Side-chain changes in a minibinder against a Chryseobacterium leucine-rich repeat protein

The target is a leucine-rich repeat domain-containing protein from Chryseobacterium, and the sequence used here may be a single domain of it. The site lies toward the N-terminus of this sequence and takes in strand, loop and helical residues.

Target sequence: MERFPYLEELRVNGSRVDKIEGLDTLRNLKQLLISSTHVEEIEGLESLKNLEVLDLSRNEISKIKGLDNLKNLKRLNLSENNISKVENLDRLINLEFLTLEVNKIKEFDASFLSNLVSECFISLCFTGDYIKEIKDVPKNVTIKFEADHFVPRTLYRSKDLFR

Starting design, a 79-residue minibinder: MVTRYYGDVRLEAVAEEDKVVINLIAEDGASGVLEIFPDKVEAYQDEYPGEEPKDPLSVKDIMDIVDDEELIEEALEEQ

Predicted complex (target, then binder):
């Protein structure tokens, strides 16, 4: 993309989008939001090595994958999807915020927790009550299981929801 | 206002003080908005979740529209 060689933020919200592609030239992108769309696959992100914020909430994603190259990622929002297994997060060592609220999480692979170098907050609220405890959580990681917070529909103003 | 087409989607581009706004109007009546700033692009849609889109756009399609330098320049010239 010649017009925007230094594009830092791309936000696609509530559009008729169902596929992530065409991002290979946006190497300086720091924030990507594709929310309230029809995306089913996490793909096409391999070249976004500077990405710090990724919001794929309110889509139709069922599998966590395709994130291995996002080593600078600090905030990941996968809330309101169809995800059943927390997996494939081992390369996201700089993660500081992860929300998987409103999914159907049945399995949680905790192996990535020991890789986290920063304070990290993880929310699993409203996930169908299949996971009640995760043992041996490192002291720099906080995991919330309870449905004690309101998830506002205004995505642009919520600091805790990636905004 | 400058009018273009991307496939069957009508694009209506208007320059504002700090951005270019492109309205997307699909044949099935769905609508959306692109807001183009110097270092940021935002795309919004007023379609209800759960409907199967008839002619969905990819993120590449959004970026193809945004990268149409002639459309953007014409909109800025009409300001």
């Amino acid at each position: 993309m010649e017009r925007f060689p230094y594009l830092e933020e791309l936000r696609v919200n509530g559009s008729r989008v169902d596929k992530i592609e065409g991002l290979d030239t946006l190497r300086n992108l720091k924030q990507l939001l594709i929310s309230s769309t029809h995306v089913e696959e996490i793909e096409g992100l391999e070249s976004l090595k500077n990405l710090e914020v990724l919001d794929l909430s309110r889509n139709e994603i069922s599998k966590i994958k395709g994130l291995d190259n996002l080593k600078n990622l600090k905030r990941l929002n996968l809330s309101e999807n169809n995800i059943s297994k927390v997996e494939n997060l081992d390369r996201l060592i700089n993660l500081e915020f992860l929300t998987l609220e409103v999914n159907k999480i049945k399995e949680f692979d905790a192996s990535f927790l020991s890789n986290l170098v920063s304070e990290c907050f993880i929310s699993l609220c409203f996930t169908g009550d299949y996971i009640k405890e995760i043992k041996d959580v490192p002291k720099n990681v906080t995991i919330k299981f309870e449905a004690d917070h309101f998830v506002p529909r205004t995505l642009y103003r919520s600091k805790d929801l990636f905004r | 206002m400058v009018t273009r087409y991307y496939g069957d989607v009508r694009l209506e581009a208007v320059a504002e003080e700090d951005k270019v706004v492109i309205n997307l109007i699909a044949e099935d009546g769905a609508s959306g908005v692109l807001e183009i700033f110097p270092d940021k692009v935002e795309a919004y849609q007023d379609e209800y979740p759960g409907e199967e889109p008839k002619d969905p756009l990819s993120v590449k399609d959004i970026m193809d529209i945004v990268d149409d330098e002639e459309l953007i320049e014409e909109a800025l010239e009409e300001q």

Every structure and binding effect described here is computed, and however reasonable they look, none has been measured. Each variant is made from the working design, meaning the best one so far, and is compared with it.

1. The substitution p.Lys40Gly removes a side chain from binder strand 5. The starting design cannot be placed reliably on the target, so Lys40 has no assignable contacts. The variant is a poorer predicted binder, and its placement is also uncertain. Glycine favors strand structure poorly and may loosen this segment.

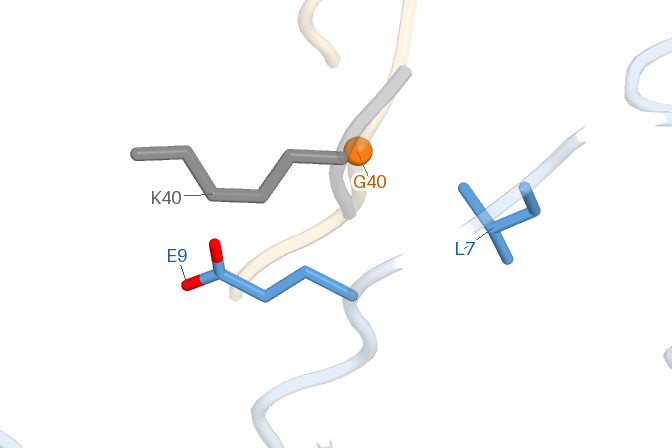
The p.Lys40Gly substitution, with the old side chain in gray, the new residue in orange, and target Leu7 and Glu9 in blue. Only one of the repeated predictions is pictured each time, with dashes for its possible hydrogen bonds; the text goes by what most predictions agree on, which may be fewer bonds.

2. Also in strand 5, p.Ala43Lys puts a long, positive side chain in place of a methyl group whose partners are unknown. The change is predicted to weaken binding. No dependable binding mode emerges, so it is only a guess that the position lacks room or disfavors charge.

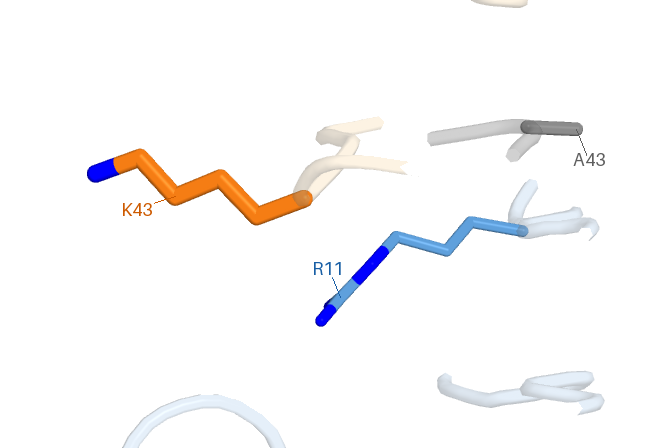
The p.Ala43Lys substitution beside target Arg11, with the old binder laid onto the new pose.

3. In binder strand 4, p.Ile36Glu makes a hydrophobic residue acidic. Ile36 has no established target partner. This variant underperforms in silico and again lacks a trustworthy pose. If isoleucine supports the binder's core, a charge here could destabilize the fold.

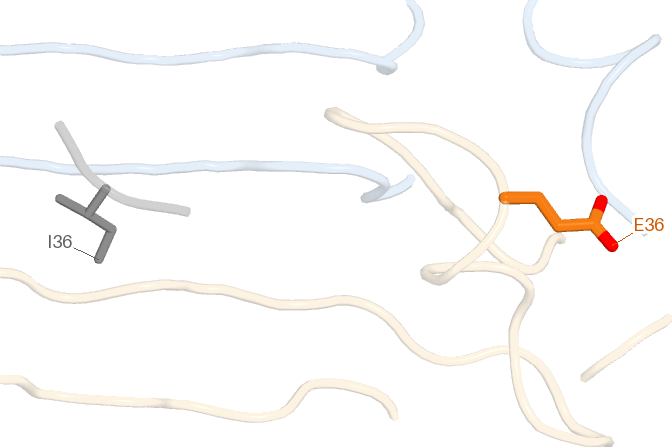
The p.Ile36Glu substitution, with the old binder laid onto the new pose and no target residue near enough to draw.

4. The substitution p.Glu51Lys reverses the charge of a binder loop residue whose contacts are undetermined. Predicted binding is essentially unchanged, and the starting design stays. The complex remains too uncertain to suggest a reason.

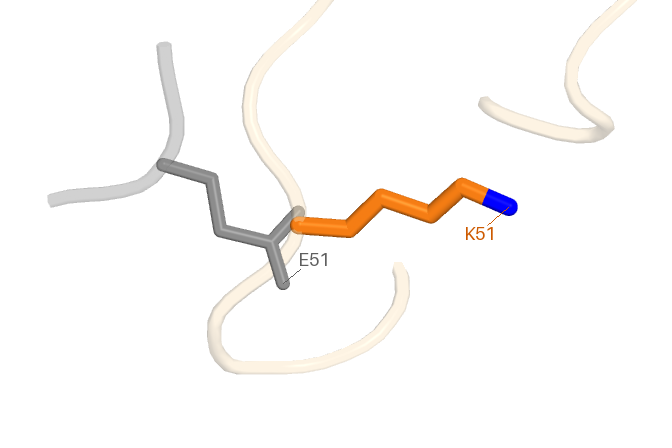
The p.Glu51Lys substitution, with the old binder superimposed on the new pose and no target residue in drawing range.

5. This variant combines p.Lys60Thr and p.Met63Phe in binder helix 1 with p.Glu69Gln in helix 2. None of the old residues has contacts that can be trusted. The combination is inferior by the score, with its placement unresolved. Threonine's low helix propensity or phenylalanine's rigid bulk could contribute, but their effects cannot be separated.

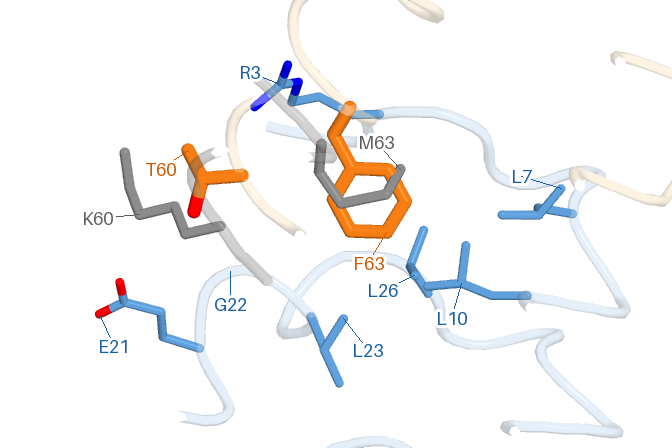
The p.Met63Phe and p.Lys60Thr substitutions, with target residues including Leu10, Glu21, Gly22 and Leu26.

6. On its own, p.Glu69Arg turns that helix 2 position from negative to positive, again with no known partner for the glutamate. The variant is about level with the starting design in silico and is not kept. Arg69 makes no consistent contact with the target, which may be why the reversal matters little.

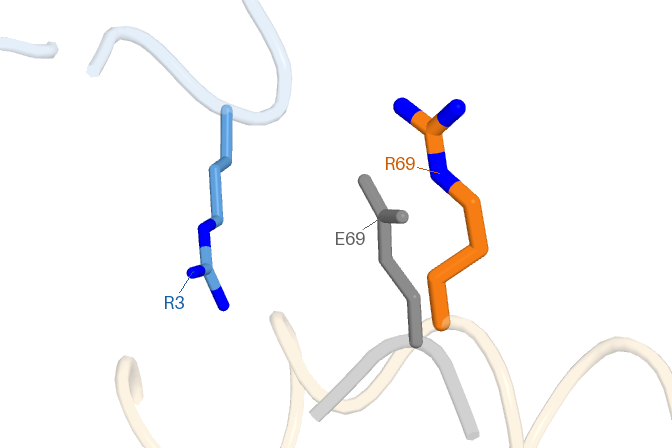
The p.Glu69Arg substitution with target Arg3.

7. In the binder loop just before strand 5, p.Asp39Leu replaces an aspartate that has no defined contacts. The substitution is predicted to strengthen binding, and this variant becomes the working design. The complex now has a credible pose, with Leu39 resting against target Tyr6 and its backbone hydrogen bonding to the backbone of target Glu8 and Glu9. Leucine probably helps both by offering tyrosine a nonpolar surface and by removing a negative charge beside two glutamates, letting the backbones approach.

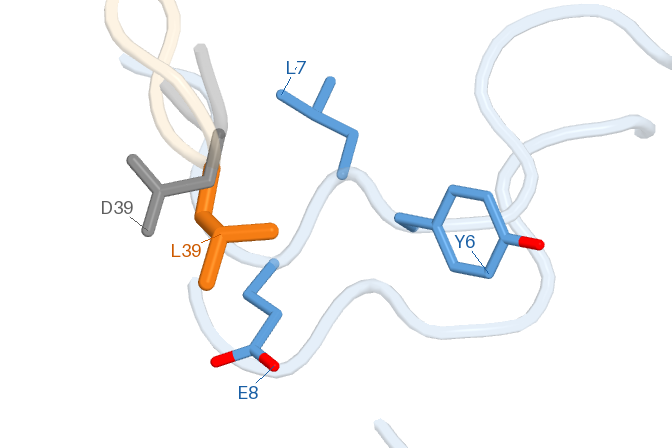
The p.Asp39Leu substitution with target Tyr6, Leu7 and Glu8.

8. Here p.Val20Ile in binder strand 3 comes with p.Asp55Ser and p.Leu57Met in the loop before helix 1. Val20 and Asp55 have no persistent target contacts, while Leu57 only grazes target Val17. The variant is expected to be a stronger binder, and all three substitutions are carried forward. Ile20 remains off the interface, Ser55 makes a backbone hydrogen bond to target Arg16, and Met57 bonds main chain to main chain with target Arg16 and Asp18. Elsewhere, binder Asp28 gains a salt bridge to Arg16 and binder Ser58 meets target Lys19, while binder Pro56 leaves Arg16. The loop seems to settle into a better fit, though no single substitution can be credited.

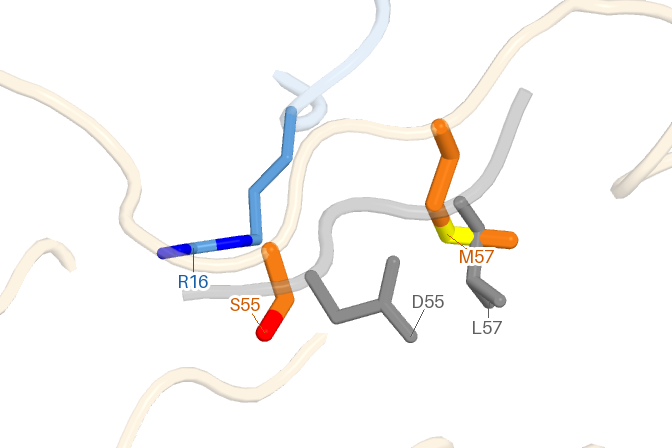
The p.Leu57Met and p.Asp55Ser substitutions with target Arg16.

9. The substitution p.Pro53Ala trims a binder loop residue that lies against target Arg16 and His38. The score hardly moves, so proline stays. Ala53 only brushes Arg16 and no longer reaches His38, suggesting that the proline's contacts contribute little.

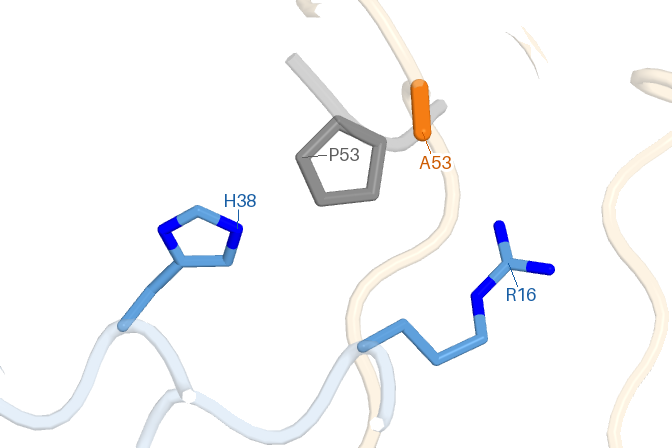
The p.Pro53Ala substitution with target Arg16 and His38.

10. In binder strand 5, p.Gln45Phe exchanges an amide for an aromatic ring. Gln45 touches target Gly14 and shares a main-chain hydrogen bond with target Asn13. The result is a better predicted binder and becomes the working design. Phe45 preserves both interactions and also lies against target Arg16 and Val17. The ring likely covers more of this target loop, where valine and the aliphatic part of arginine offer nonpolar surface.

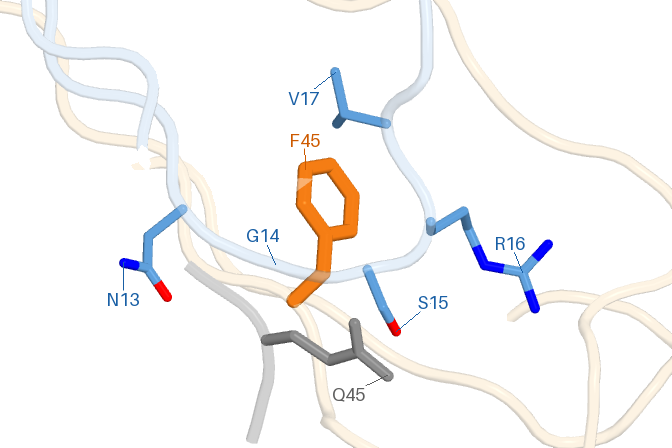
The p.Gln45Phe substitution with target Asn13, Gly14, Ser15, Arg16 and Val17.

11. The substitution p.Ile36Trp enlarges a strand 4 residue that has no lasting contact with the target. The variant is far inferior by the score and is dropped. Trp36 reaches target Arg3, but that contact does not explain the loss. Since glutamate also fares poorly here, the binder's own packing may need a hydrophobic residue of moderate size.

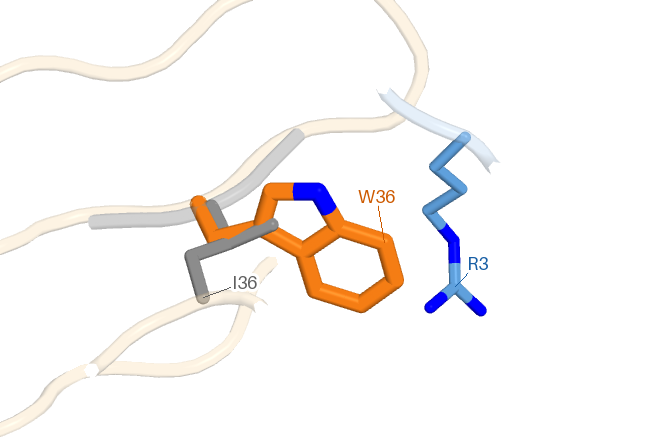
The p.Ile36Trp substitution with target Arg3.

12. Two binder loop substitutions, p.Pro38Glu and p.Asp68Asn, accompany p.Ile72Thr in helix 2. None of the original residues consistently touches the target. This variant is neither a better nor a poorer predicted binder, and the working design stands. Thr72 gains a hydrogen bond to target Arg3. That bond may be worth little in competition with water, or the other changes may offset it.

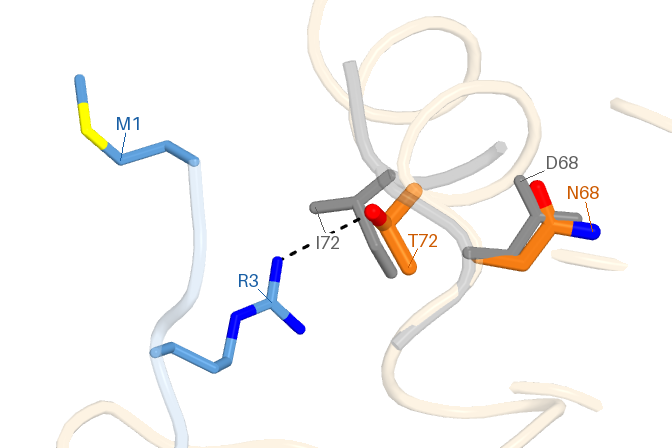
The p.Ile72Thr and p.Asp68Asn substitutions with target Met1 and Arg3.

13. The substitution p.Lys40Gly returns, now in a working design where Lys40 lies against target Glu9. It is predicted to weaken binding, so lysine is retained. Gly40 only skims target Leu7, Glu9 and Phe162. Binder Phe37 picks up target Arg163, and binder Glu42 no longer sits close to the like-charged Glu9, but the salt bridge from binder Asp28 to target Arg16 is lost. A loss in both backgrounds suggests that lysine helps hold the strand in shape, and perhaps also complements the acidic Glu9.

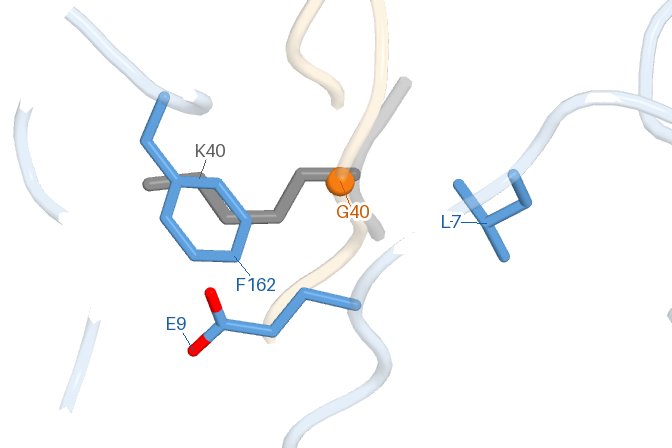
The p.Lys40Gly substitution with target Leu7, Glu9 and Phe162.

14. In binder strand 3, p.Ile25Tyr replaces a residue with no regular target partner. The two designs perform alike in silico, and isoleucine stays. Tyr25 does not engage the target either, so the position probably has room for a ring without benefiting from one.

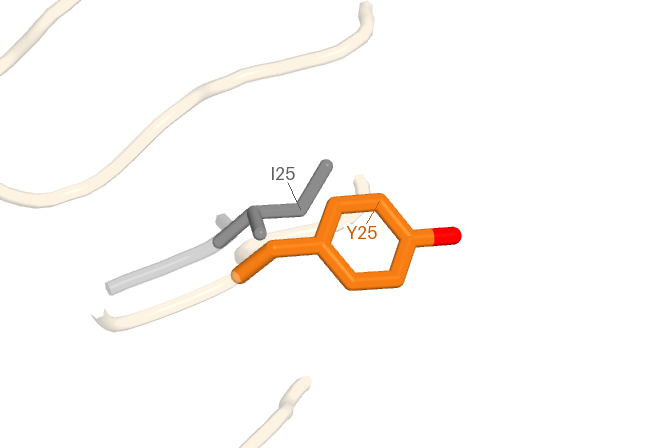
The p.Ile25Tyr substitution, with no target residue close enough to draw.

15. This variant joins p.Phe37Tyr and p.Met57Phe in binder loops with p.Tyr44Glu in strand 5. Phe37 has no stable target contact, Tyr44 leans on target Asn13, and Met57 lies against target Arg16 while bonding to the backbone of Arg16 and Asp18. Expected binding is about the same, and the substitutions are not adopted. Tyr37 remains unengaged, and Phe57 reproduces methionine's interactions. Glu44 keeps the Asn13 contact and adds a hydrogen bond to it, while binder Asp46 gains a backbone hydrogen bond to target Ser15. The preserved contacts may explain the tolerance, although opposing effects could be cancelling.

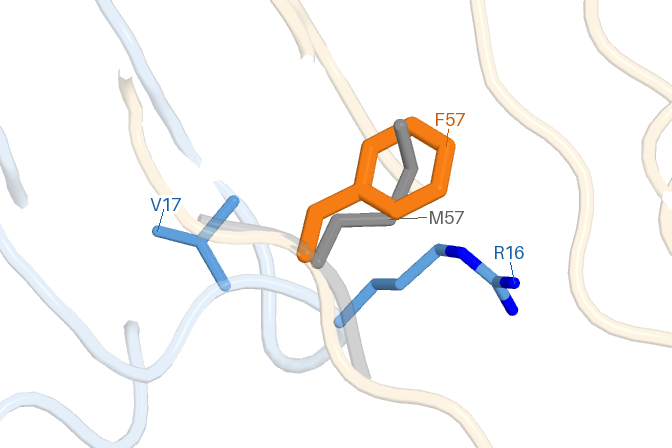
The p.Met57Phe substitution with target Arg16 and Val17.

The best design overall is variant 10, which carries p.Val20Ile, p.Asp39Leu, p.Gln45Phe, p.Asp55Ser and p.Leu57Met. It is a far better predicted binder than the starting design, and its interface is modelled with confidence.

Final design: MVTRYYGDVRLEAVAEEDKIVINLIAEDGASGVLEIFPLKVEAYFDEYPGEEPKSPMSVKDIMDIVDDEELIEEALEEQ

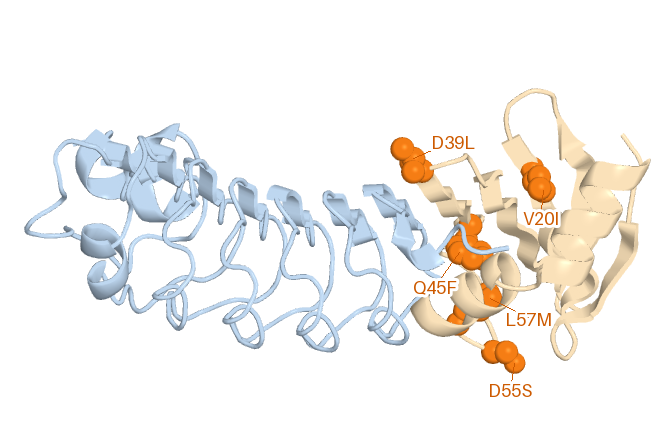
The whole final complex, with the target in pale blue, the binder in pale orange, and side chains that differ from the start as orange spheres.

The predictions favor a binder that pairs with this target's backbone along two stretches. In the first, binder Leu39, Val41, Ala43 and Phe45 hydrogen bond to the main chain of target Glu8, Glu9, Arg11 and Asn13. The best-supported side-chain choices are hydrophobic residues at its ends: leucine at 39 against target Tyr6, and phenylalanine at 45 against target Gly14, Arg16 and Val17. Between them, lysine is preferred to glycine at binder position 40, and alanine to lysine at 43, the latter tested only in the starting design.

In the second stretch, binder Ser55, Met57, Val59 and Lys60 make backbone hydrogen bonds with target Arg16, Asp18, Lys19 and Glu21, while binder Asp28 supplies an acidic partner for Arg16. Serine at 55 and methionine at 57 are favored as a group with Ile20, and phenylalanine appears tolerable at 57. In helix 1, nonpolar Val59, Ile62, Met63 and Val66 cover target Phe4, Leu10, Val12, Ile20, Leu23 and Leu26, although their individual contributions are untested.

The predictions argue against aspartate at binder position 39 beside the target's glutamates, against glycine at 40 or lysine at 43 in the pairing strand, and against an acidic or very bulky replacement for Ile36. Variants that add peripheral hydrogen bonds bring no clear computed gain, so the modelled priority is to preserve the backbone pairing and flank it with well-fitting nonpolar side chains.